Mutating a nanobody against Clostridium gasigenes FliT

The target, flagellar protein FliT or a domain of it: MNLREILEKYKSVSLDLIKEIREEANTEELMKKRQQLLNKIVEIDLSKEEKIKIGKEFDILNLEKEVKEVIEEEQRKVKEEIRKITMKKQANRGYGANLNSINFFNTKV

The starting nanobody: QVQLVESGGGLVQAGGSLRLSCAASGFTISRTIMYWYRQAPGKEREWVAAIAVALGLTEYADSVKGRFTISRDNAKNTVYLQMNSLKPEDTAVYYCYVFVGNAYWGQGTQVTVSA

Structure prediction before any mutation:
């Protein structure tokens, strides 16, 4: 595979990954494919200038920014669910309506 | 286990320079895309620079373009951020970031630029 073919496939797999993350479907296989394609880029025998030119053509760094944003959005959803569970447990220990913020802990009231 | 450890932060006068390091372990940086982010007090974390290591492709936020340079040493598994012509606006905690199966952040290193 030449570098253009690798980056075409990398872009295609990355767009599929974005879709699968949002649909909460199987992402493990797509993440493995992405890493395998990055590993193949390491072995491409082209000049630094050619690699940069072709990498810009496929807009790889903006593609990675989008993947990062989608992963972080999904991670935020999970963290919020954990926070809700934790707050529900604390409320069930008898803290009342707003007791966490008033007399008992001083710093809140 | 994947770890990122930033170092090289400190106090510097405006117009000065600093070089940040991000030492990586648990993966090989040559097969990744590495990032620098920063977060000033009371602000959201913002992207600063990125390098697609295998491609040698770099990009910079407009606010640092021409002043900051991202680079790497694959043998040391380390990414660098050379910061020149520093301004008080560059005062922030600087974070290294990578995605290798999951998102990983370093602990950050403080950069303070005095007027």
């Amino acid at each position: 595979m030449n570098l253009r073919e690798i980056l075409e496939k990398y872009k295609s797999v990355s767009l599929d990954l974005i879709k699968e993350i949002r649909e909460e479907a199987n992402t493990e296989e797509l993440m493995k494919k992405r890493q395998q394609l990055l590993n193949k880029i390491v072995e491409i025998d082209l000049s630094k200038e050619e690699k940069i030119k072709i990498g810009k053509e496929f807009d790889i760094l903006n593609l990675e920014k989008e993947v990062k944003e989608v992963i972080e959005e999904e991670q935020r959803k999970v963290k919020e669910e954990i926070r809700k569970i934790t707050m529900k447990k604390q409320a069930n220990r008898g803290y009342g309506a707003n007791l966490n913020s008033i007399n008992f802990f001083n710093t809140k009231v | 286990q994947v770890q990122l450890v930033e170092s090289g932060g400190g106090l510097v006068q405006a117009g000065g320079s600093l070089r940040l390091s991000c030492a990586a372990s648990g993966f090989t940086i040559s097969r990744t895309i590495m990032y620098w982010y920063r977060q000033a007090p009371g602000k959201e974390r913002e992207w600063v620079a990125a390098i697609a290591v295998a491609l040698g492709l770099t990009e910079y936020a407009d606010s640092v373009k021409g002043r900051f340079t991202i680079s790497r040493d694959n043998a040391k598994n380390t990414v660098y951020l050379q910061m020149n012509s520093l301004k008080p606006e560059d005062t922030a905690v600087y974070y290294c970031y990578v995605f290798v199966g999951n998102a990983y952040w370093g602990q950050g290193t403080q950069v303070t630029v005095s007027a």

The site is mostly helical. Nonpolar target residues such as M31, L38, I41, I60, L61 and I71 lie among charged ones such as K51, E64, K65 and K68. Both chains are numbered sequentially, without an antibody numbering scheme. Every structure here, and every gain, loss or tie, is a computed estimate and not a measurement. Each mutant is built on and compared with the template, the best design so far, and mutations always refer to the binder.

1. Q: What happens when L55→V shortens a side chain in CDR2?

A: The modelled interface deteriorates sharply. Leucine lies against target L3, I41 and K51, whereas the valine mutant cannot be placed reliably. Valine is also nonpolar, but it is shorter and branches next to the backbone, so it probably cannot reach across this patch. L55 stays.

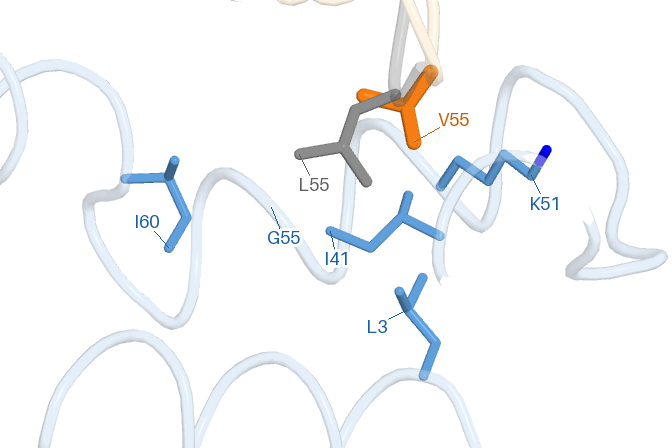
L55→V laid onto the template's pose near target L3, I41 and K51, with the old side chain gray, the new one orange and target residues blue. Each close-up shows one of several predicted models, with close polar atoms joined by dashes; the text counts only contacts that most of the models share.

2. Q: How does the neighbouring position respond to A54→V?

A: The modelled interface is about the same. Alanine touches target I41 and V42, and valine touches L38 and I41. One nonpolar partner replaces another, apparently an even trade, and the template keeps alanine.

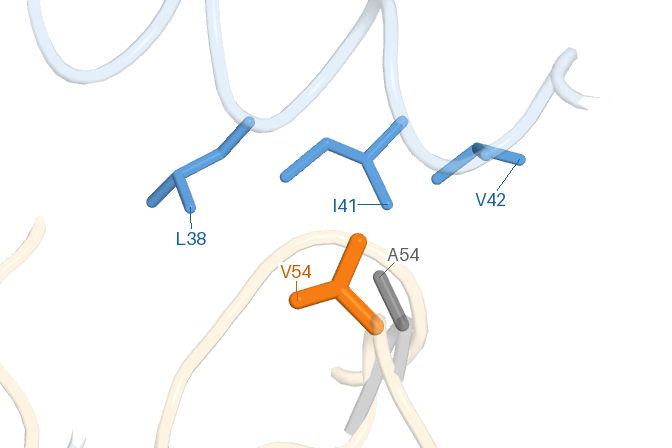
A54→V beside target L38, I41 and V42.

3. Q: What do A52→M and E59→R do together in CDR2?

A: They leave the modelled interface essentially unchanged. A52 only grazes target L61, while methionine reaches Y10 and I60. R59 keeps the glutamate's contact with target L61 and adds a hydrogen bond to N62. Binder Y35 also meets target K68, and binder Y97 hydrogen-bonds to E72. These extra contacts bring no net gain, and neither mutation is kept.

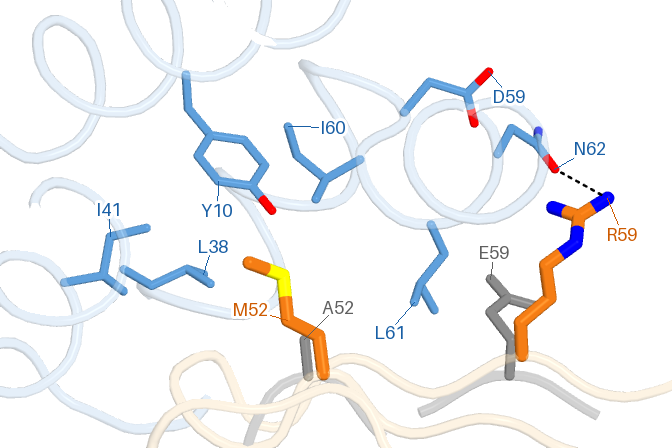
A52→M and E59→R with target Y10, I60, L61 and N62.

4. Q: What follows from exchanging one aromatic for another in CDR1, Y35→W?

A: The modelled interface improves greatly. Tyrosine hardly reaches target E64 and K65, but tryptophan rests against both. Charged side chains have nonpolar stems that a broad ring can cover. That may contribute, although the gain could also come from removing an ill-suited tyrosine. W35 enters the template.

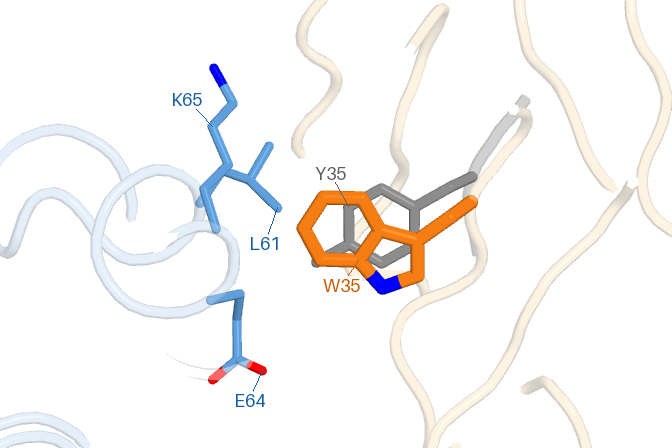
Y35→W next to target L61, E64 and K65.

5. Q: How does the design fare with L55→H?

A: There is a large deterioration in the modelled interface. In this template leucine contacts target L3, I41, K51 and I60, and with histidine no dependable binding arrangement emerges. A flat, polar ring is probably a poor match for this largely nonpolar patch. Taken with valine, it suggests that both leucine's reach and its greasy character matter, and L55 remains.

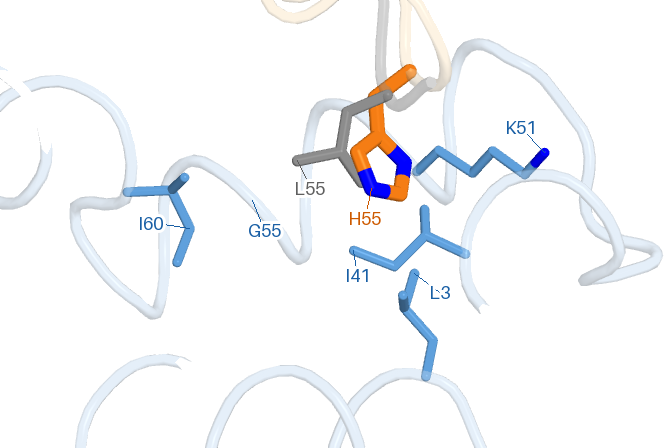
L55→H laid onto the template's pose among target L3, I41, K51 and I60.

6. Q: What is the effect of F99→L in CDR3?

A: The modelled interface improves. Both side chains contact target M31 and I71, so the partners alone do not explain why. The smaller, more flexible leucine may fit these aliphatic residues better. Binder framework R72 also comes close to target K48, a pairing of like charges that is unlikely to help. L99 is carried forward.

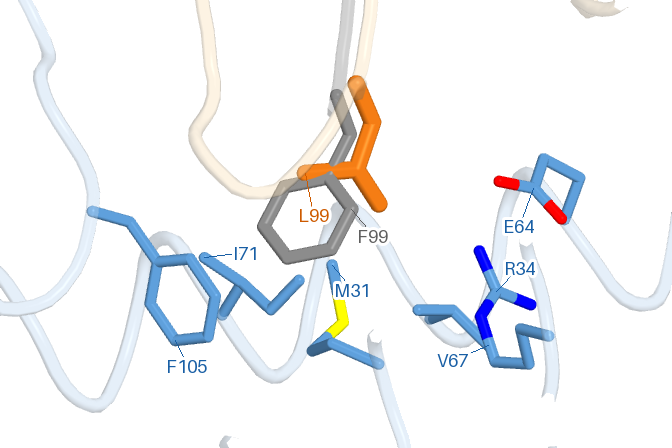
F99→L with target M31, V67, I71 and F105.

7. Q: What if S30→R in CDR1 is combined with the reversion L99→F?

A: The modelled interface deteriorates. Arginine leans on target V42, which serine only brushes. F99 contacts target F105 as well as M31 and I71, and binder Y37 gains a hydrogen bond to target K68. The loss agrees with the preference for leucine just seen, but the arginine's own effect is not isolated. Both mutations are dropped.

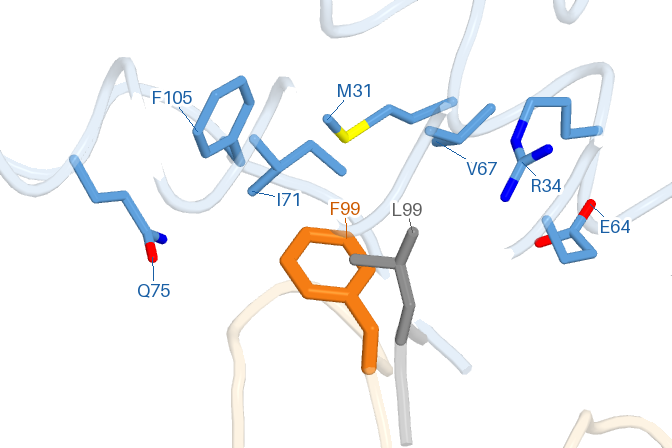
L99→F with target M31, I71 and F105.

8. Q: What does A52→F do on its own?

A: The modelled interface holds level. Where alanine just skims target L61, the ring meets Y10, L38, I41, I60, L61 and E64, and the binder shifts position. Binder W35 gains contact with target K68, and binder Y37 and Y97 hydrogen-bond to target K68 and E72, respectively. However, binder L99 loses target M31, and binder W105 loses K68. The gains and losses may cancel, and the template stands.

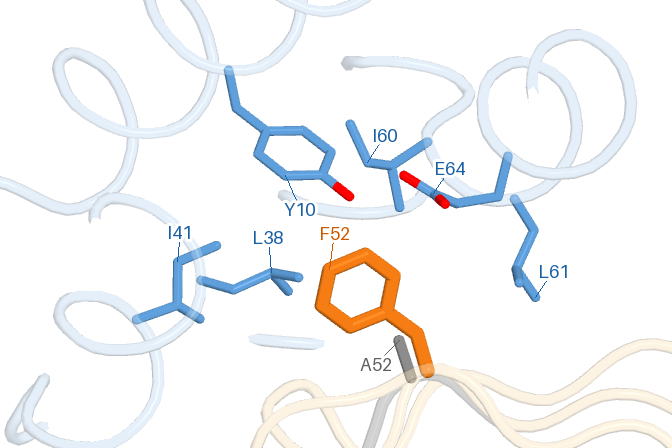
A52→F among target Y10, L38, I41, I60, L61 and E64.

9. Q: Where do W35→V and A54→V together leave the design?

A: The modelled interface shows little change. V35 gives up tryptophan's contacts with target E64 and K65 and finds no lasting replacement, while V54 again trades target V42 for L38. The contacts do not explain why losing the tryptophan costs so little. Perhaps mutant 4 gains partly by shedding tyrosine, or V54 compensates in this setting. The template retains W35 and A54.

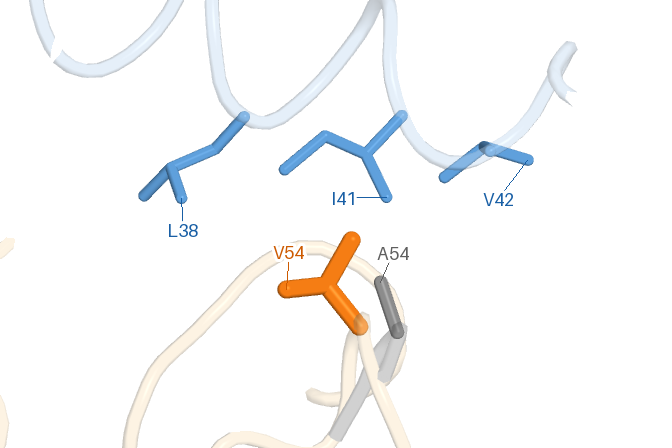
A54→V against target L38, I41 and V42.

10. Q: What comes of placing a negative charge in CDR3 with N102→D?

A: It makes no appreciable difference to the modelled interface. Asparagine lightly touches target N103 and F104. Aspartate sits against target F105 and hydrogen-bonds to its backbone. A charged group must shed water to form such a bond, which may offset the benefit. N102 stays.

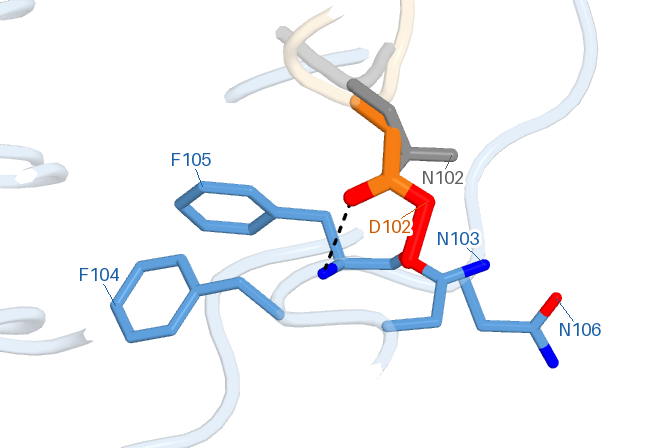
N102→D near target N103, F104, F105 and N106.

11. Q: How about a larger ring in CDR3, Y104→W?

A: The modelled interface is much as before. Neither tyrosine nor tryptophan keeps a steady hold on the target, so the extra ring surface presumably has nothing to cover. The mutation is not adopted.

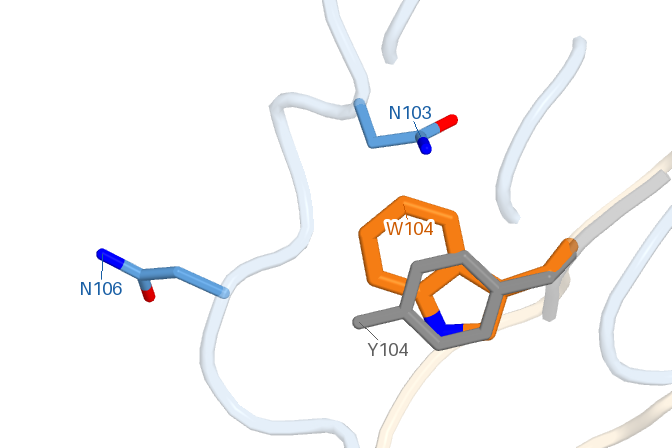
Y104→W with target N103 and N106.

12. Q: What results from I33→L in CDR1 together with L99→T in CDR3?

A: The modelled interface deteriorates severely. L33 keeps isoleucine's contact with target E64 and adds L38. The short, polar T99 loses target M31 and I71 and settles on nothing else. That lost nonpolar contact is the likelier cause, though neither mutation is tested alone. The template keeps I33 and L99.

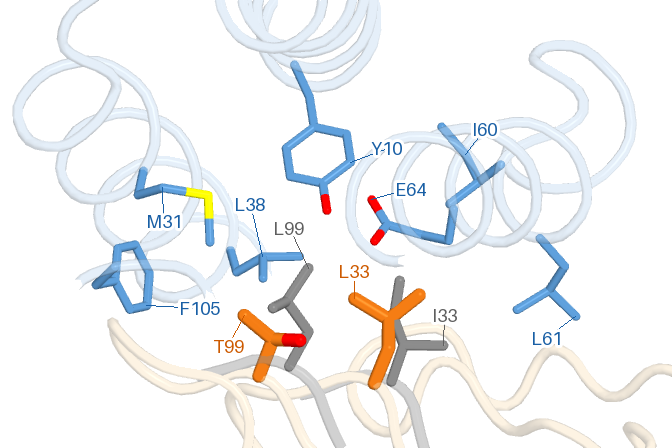
I33→L and L99→T with target M31, L38 and E64.

13. Q: What does removing a hydroxyl through Y104→F do?

A: The effect on the modelled interface is negligible. Tyrosine has no stable partner, and phenylalanine makes only a glancing contact with target N106. All the aromatics tried here perform alike, as expected at the margin of an interface. Y104 remains.

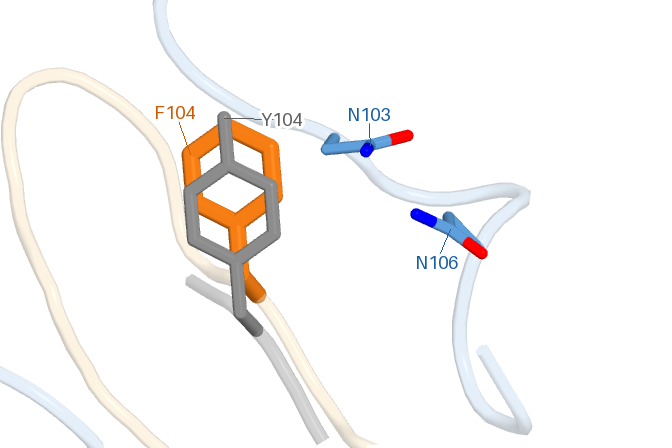
Y104→F with target N103 and N106.

14. Q: What happens when A52→F is paired with A103→Q in CDR3?

A: Here the modelled interface improves. F52 goes beyond alanine's faint touch on target L61 to nestle among L38, I41, I60 and L61. A103 only brushes target F105 and N106, whereas glutamine lies along I71 and hydrogen-bonds to Q75. Binder I33 also gains target L38. Glutamine seems suited to a spot where a nonpolar residue adjoins a polar one. Since A52→F alone is neutral on the same template, Q103 appears to make the difference, though it may need F52 to do so. Both join the template.

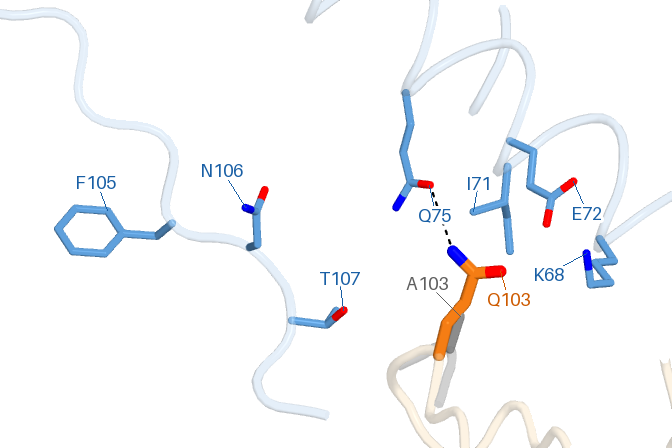
A103→Q with target K68, I71, E72 and Q75.

15. Q: How do I33→G and E59→Y work out together?

A: The modelled interface deteriorates by a wide margin. Glycine forfeits isoleucine's contacts with target L38 and E64. Y59 rests on target L61, where the glutamate only skirts L61 and N62. Binder F52 and L57 pick up target Y10 and I52, respectively, but binder W35 loses target K65, F52 loses I41 and A54 loses V42. A gap or a looser backbone at position 33 could unsettle these neighbours, although the tyrosine may share the blame. Neither is kept.

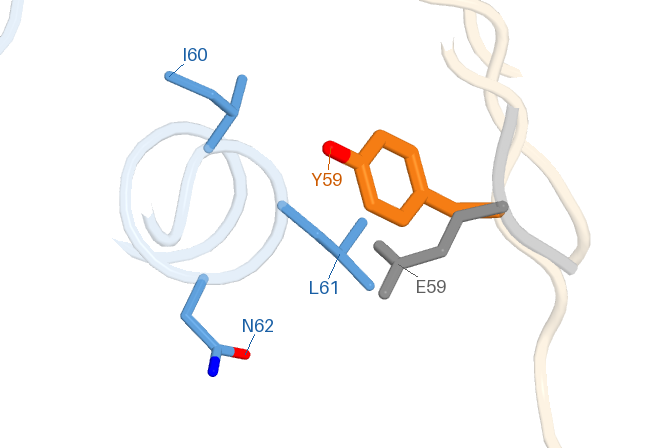
E59→Y beside target I60, L61 and N62.

16. Q: What does L57→F do in CDR2?

A: With this mutation the modelled interface deteriorates. The ring keeps leucine's contacts with target G55, K56 and L61 and adds I60, but binder I33 loses target L38. A glycine leaves a shallow hollow on a helix, and the bulkier ring may sit less well there, disturbing the fit nearby. L57 stays.

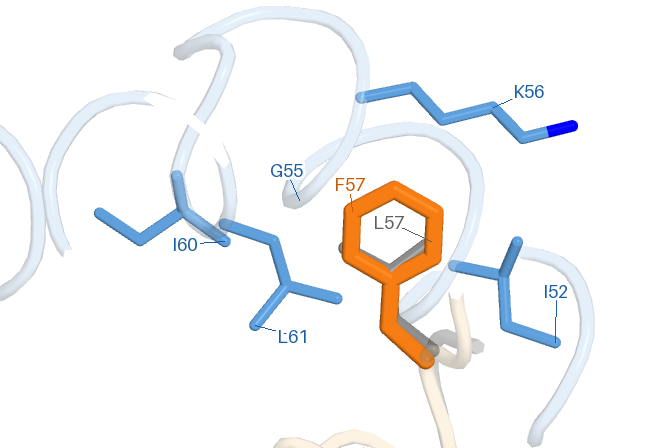
L57→F against target G55, K56, I60 and L61.

17. Q: What happens when A54→G removes a methyl group?

A: The modelled interface stays roughly even. Alanine's contacts with target I41 and V42 give way to faint ones with I41 and K51. Binder R31 also loses target V42, and binder L55 loses K51. With glycine, alanine and valine all tolerated, this side chain seems to contribute little. The template keeps A54.

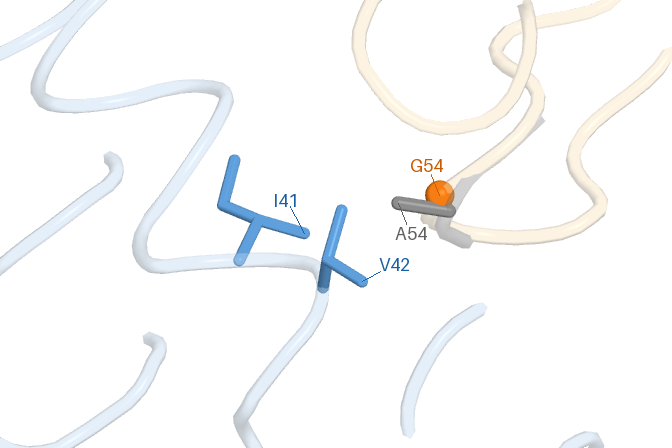
A54→G near target I41 and V42.

18. Q: What is the result of R31→N in CDR1?

A: The modelled interface neither improves nor deteriorates noticeably. Both residues hydrogen-bond to target Q35 through the backbone. Asparagine exchanges arginine's contact with target V42 for a hydrogen bond to N39. The retained backbone bond may explain why the side chain can vary, and R31 remains.

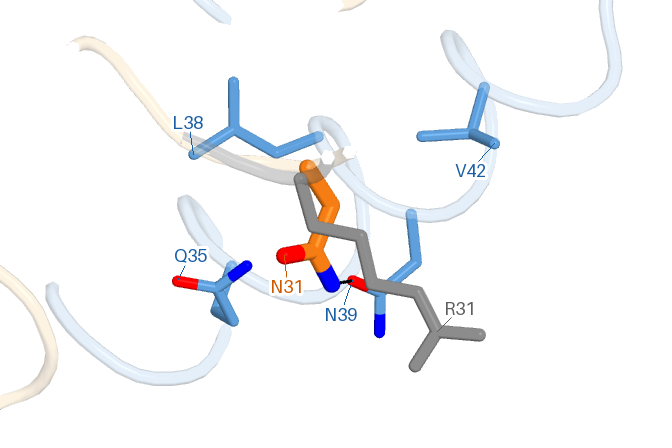
R31→N with target Q35, N39 and V42.

The best design overall is mutant 14, which carries Y35→W, A52→F, F99→L and A103→Q. Its modelled interface is greatly improved over the start and is confidently predicted.

Its sequence: QVQLVESGGGLVQAGGSLRLSCAASGFTISRTIMWWYRQAPGKEREWVAAIFVALGLTEYADSVKGRFTISRDNAKNTVYLQMNSLKPEDTAVYYCYVLVGNQYWGQGTQVTVSA

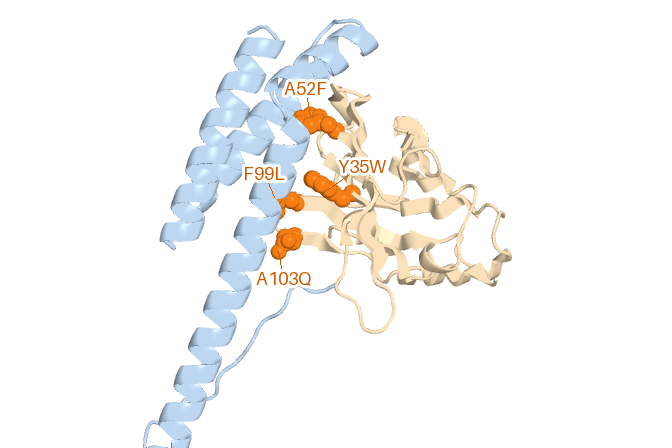
The final complex, with the target pale blue, the binder pale orange and the side chains that differ from the start as orange spheres.

What, then, does this target want from a binder? The predictions favor nonpolar side chains of well-matched size. In CDR2, that means L55 against target L3, I41 and K51, and L57 over target G55, K56 and L61. In CDR3, they favor L99 on target M31 and I71. They also favor Q103, which meets target I71 and Q75, in company with F52 among target L38, I41, I60 and L61.

In CDR1, I33 covers target L38 and E64 and seems worth keeping, though it is only ever changed alongside another residue. W35, over target E64 and K65, is strongly preferred to tyrosine, yet the valine mutant suggests that a large ring is not essential. Binder Y37, W47, Y97 and W105 add untested aromatic contacts around target K65 and K68.

The predictions argue against valine or histidine at binder position 55 and phenylalanine at 57 or 99. Less certainly, they disfavor threonine at 99 and glycine at 33. Positions 31, 54, 102 and 104 tolerate the substitutions tried without gaining from them, and extra contacts alone often fail to improve the modelled interface.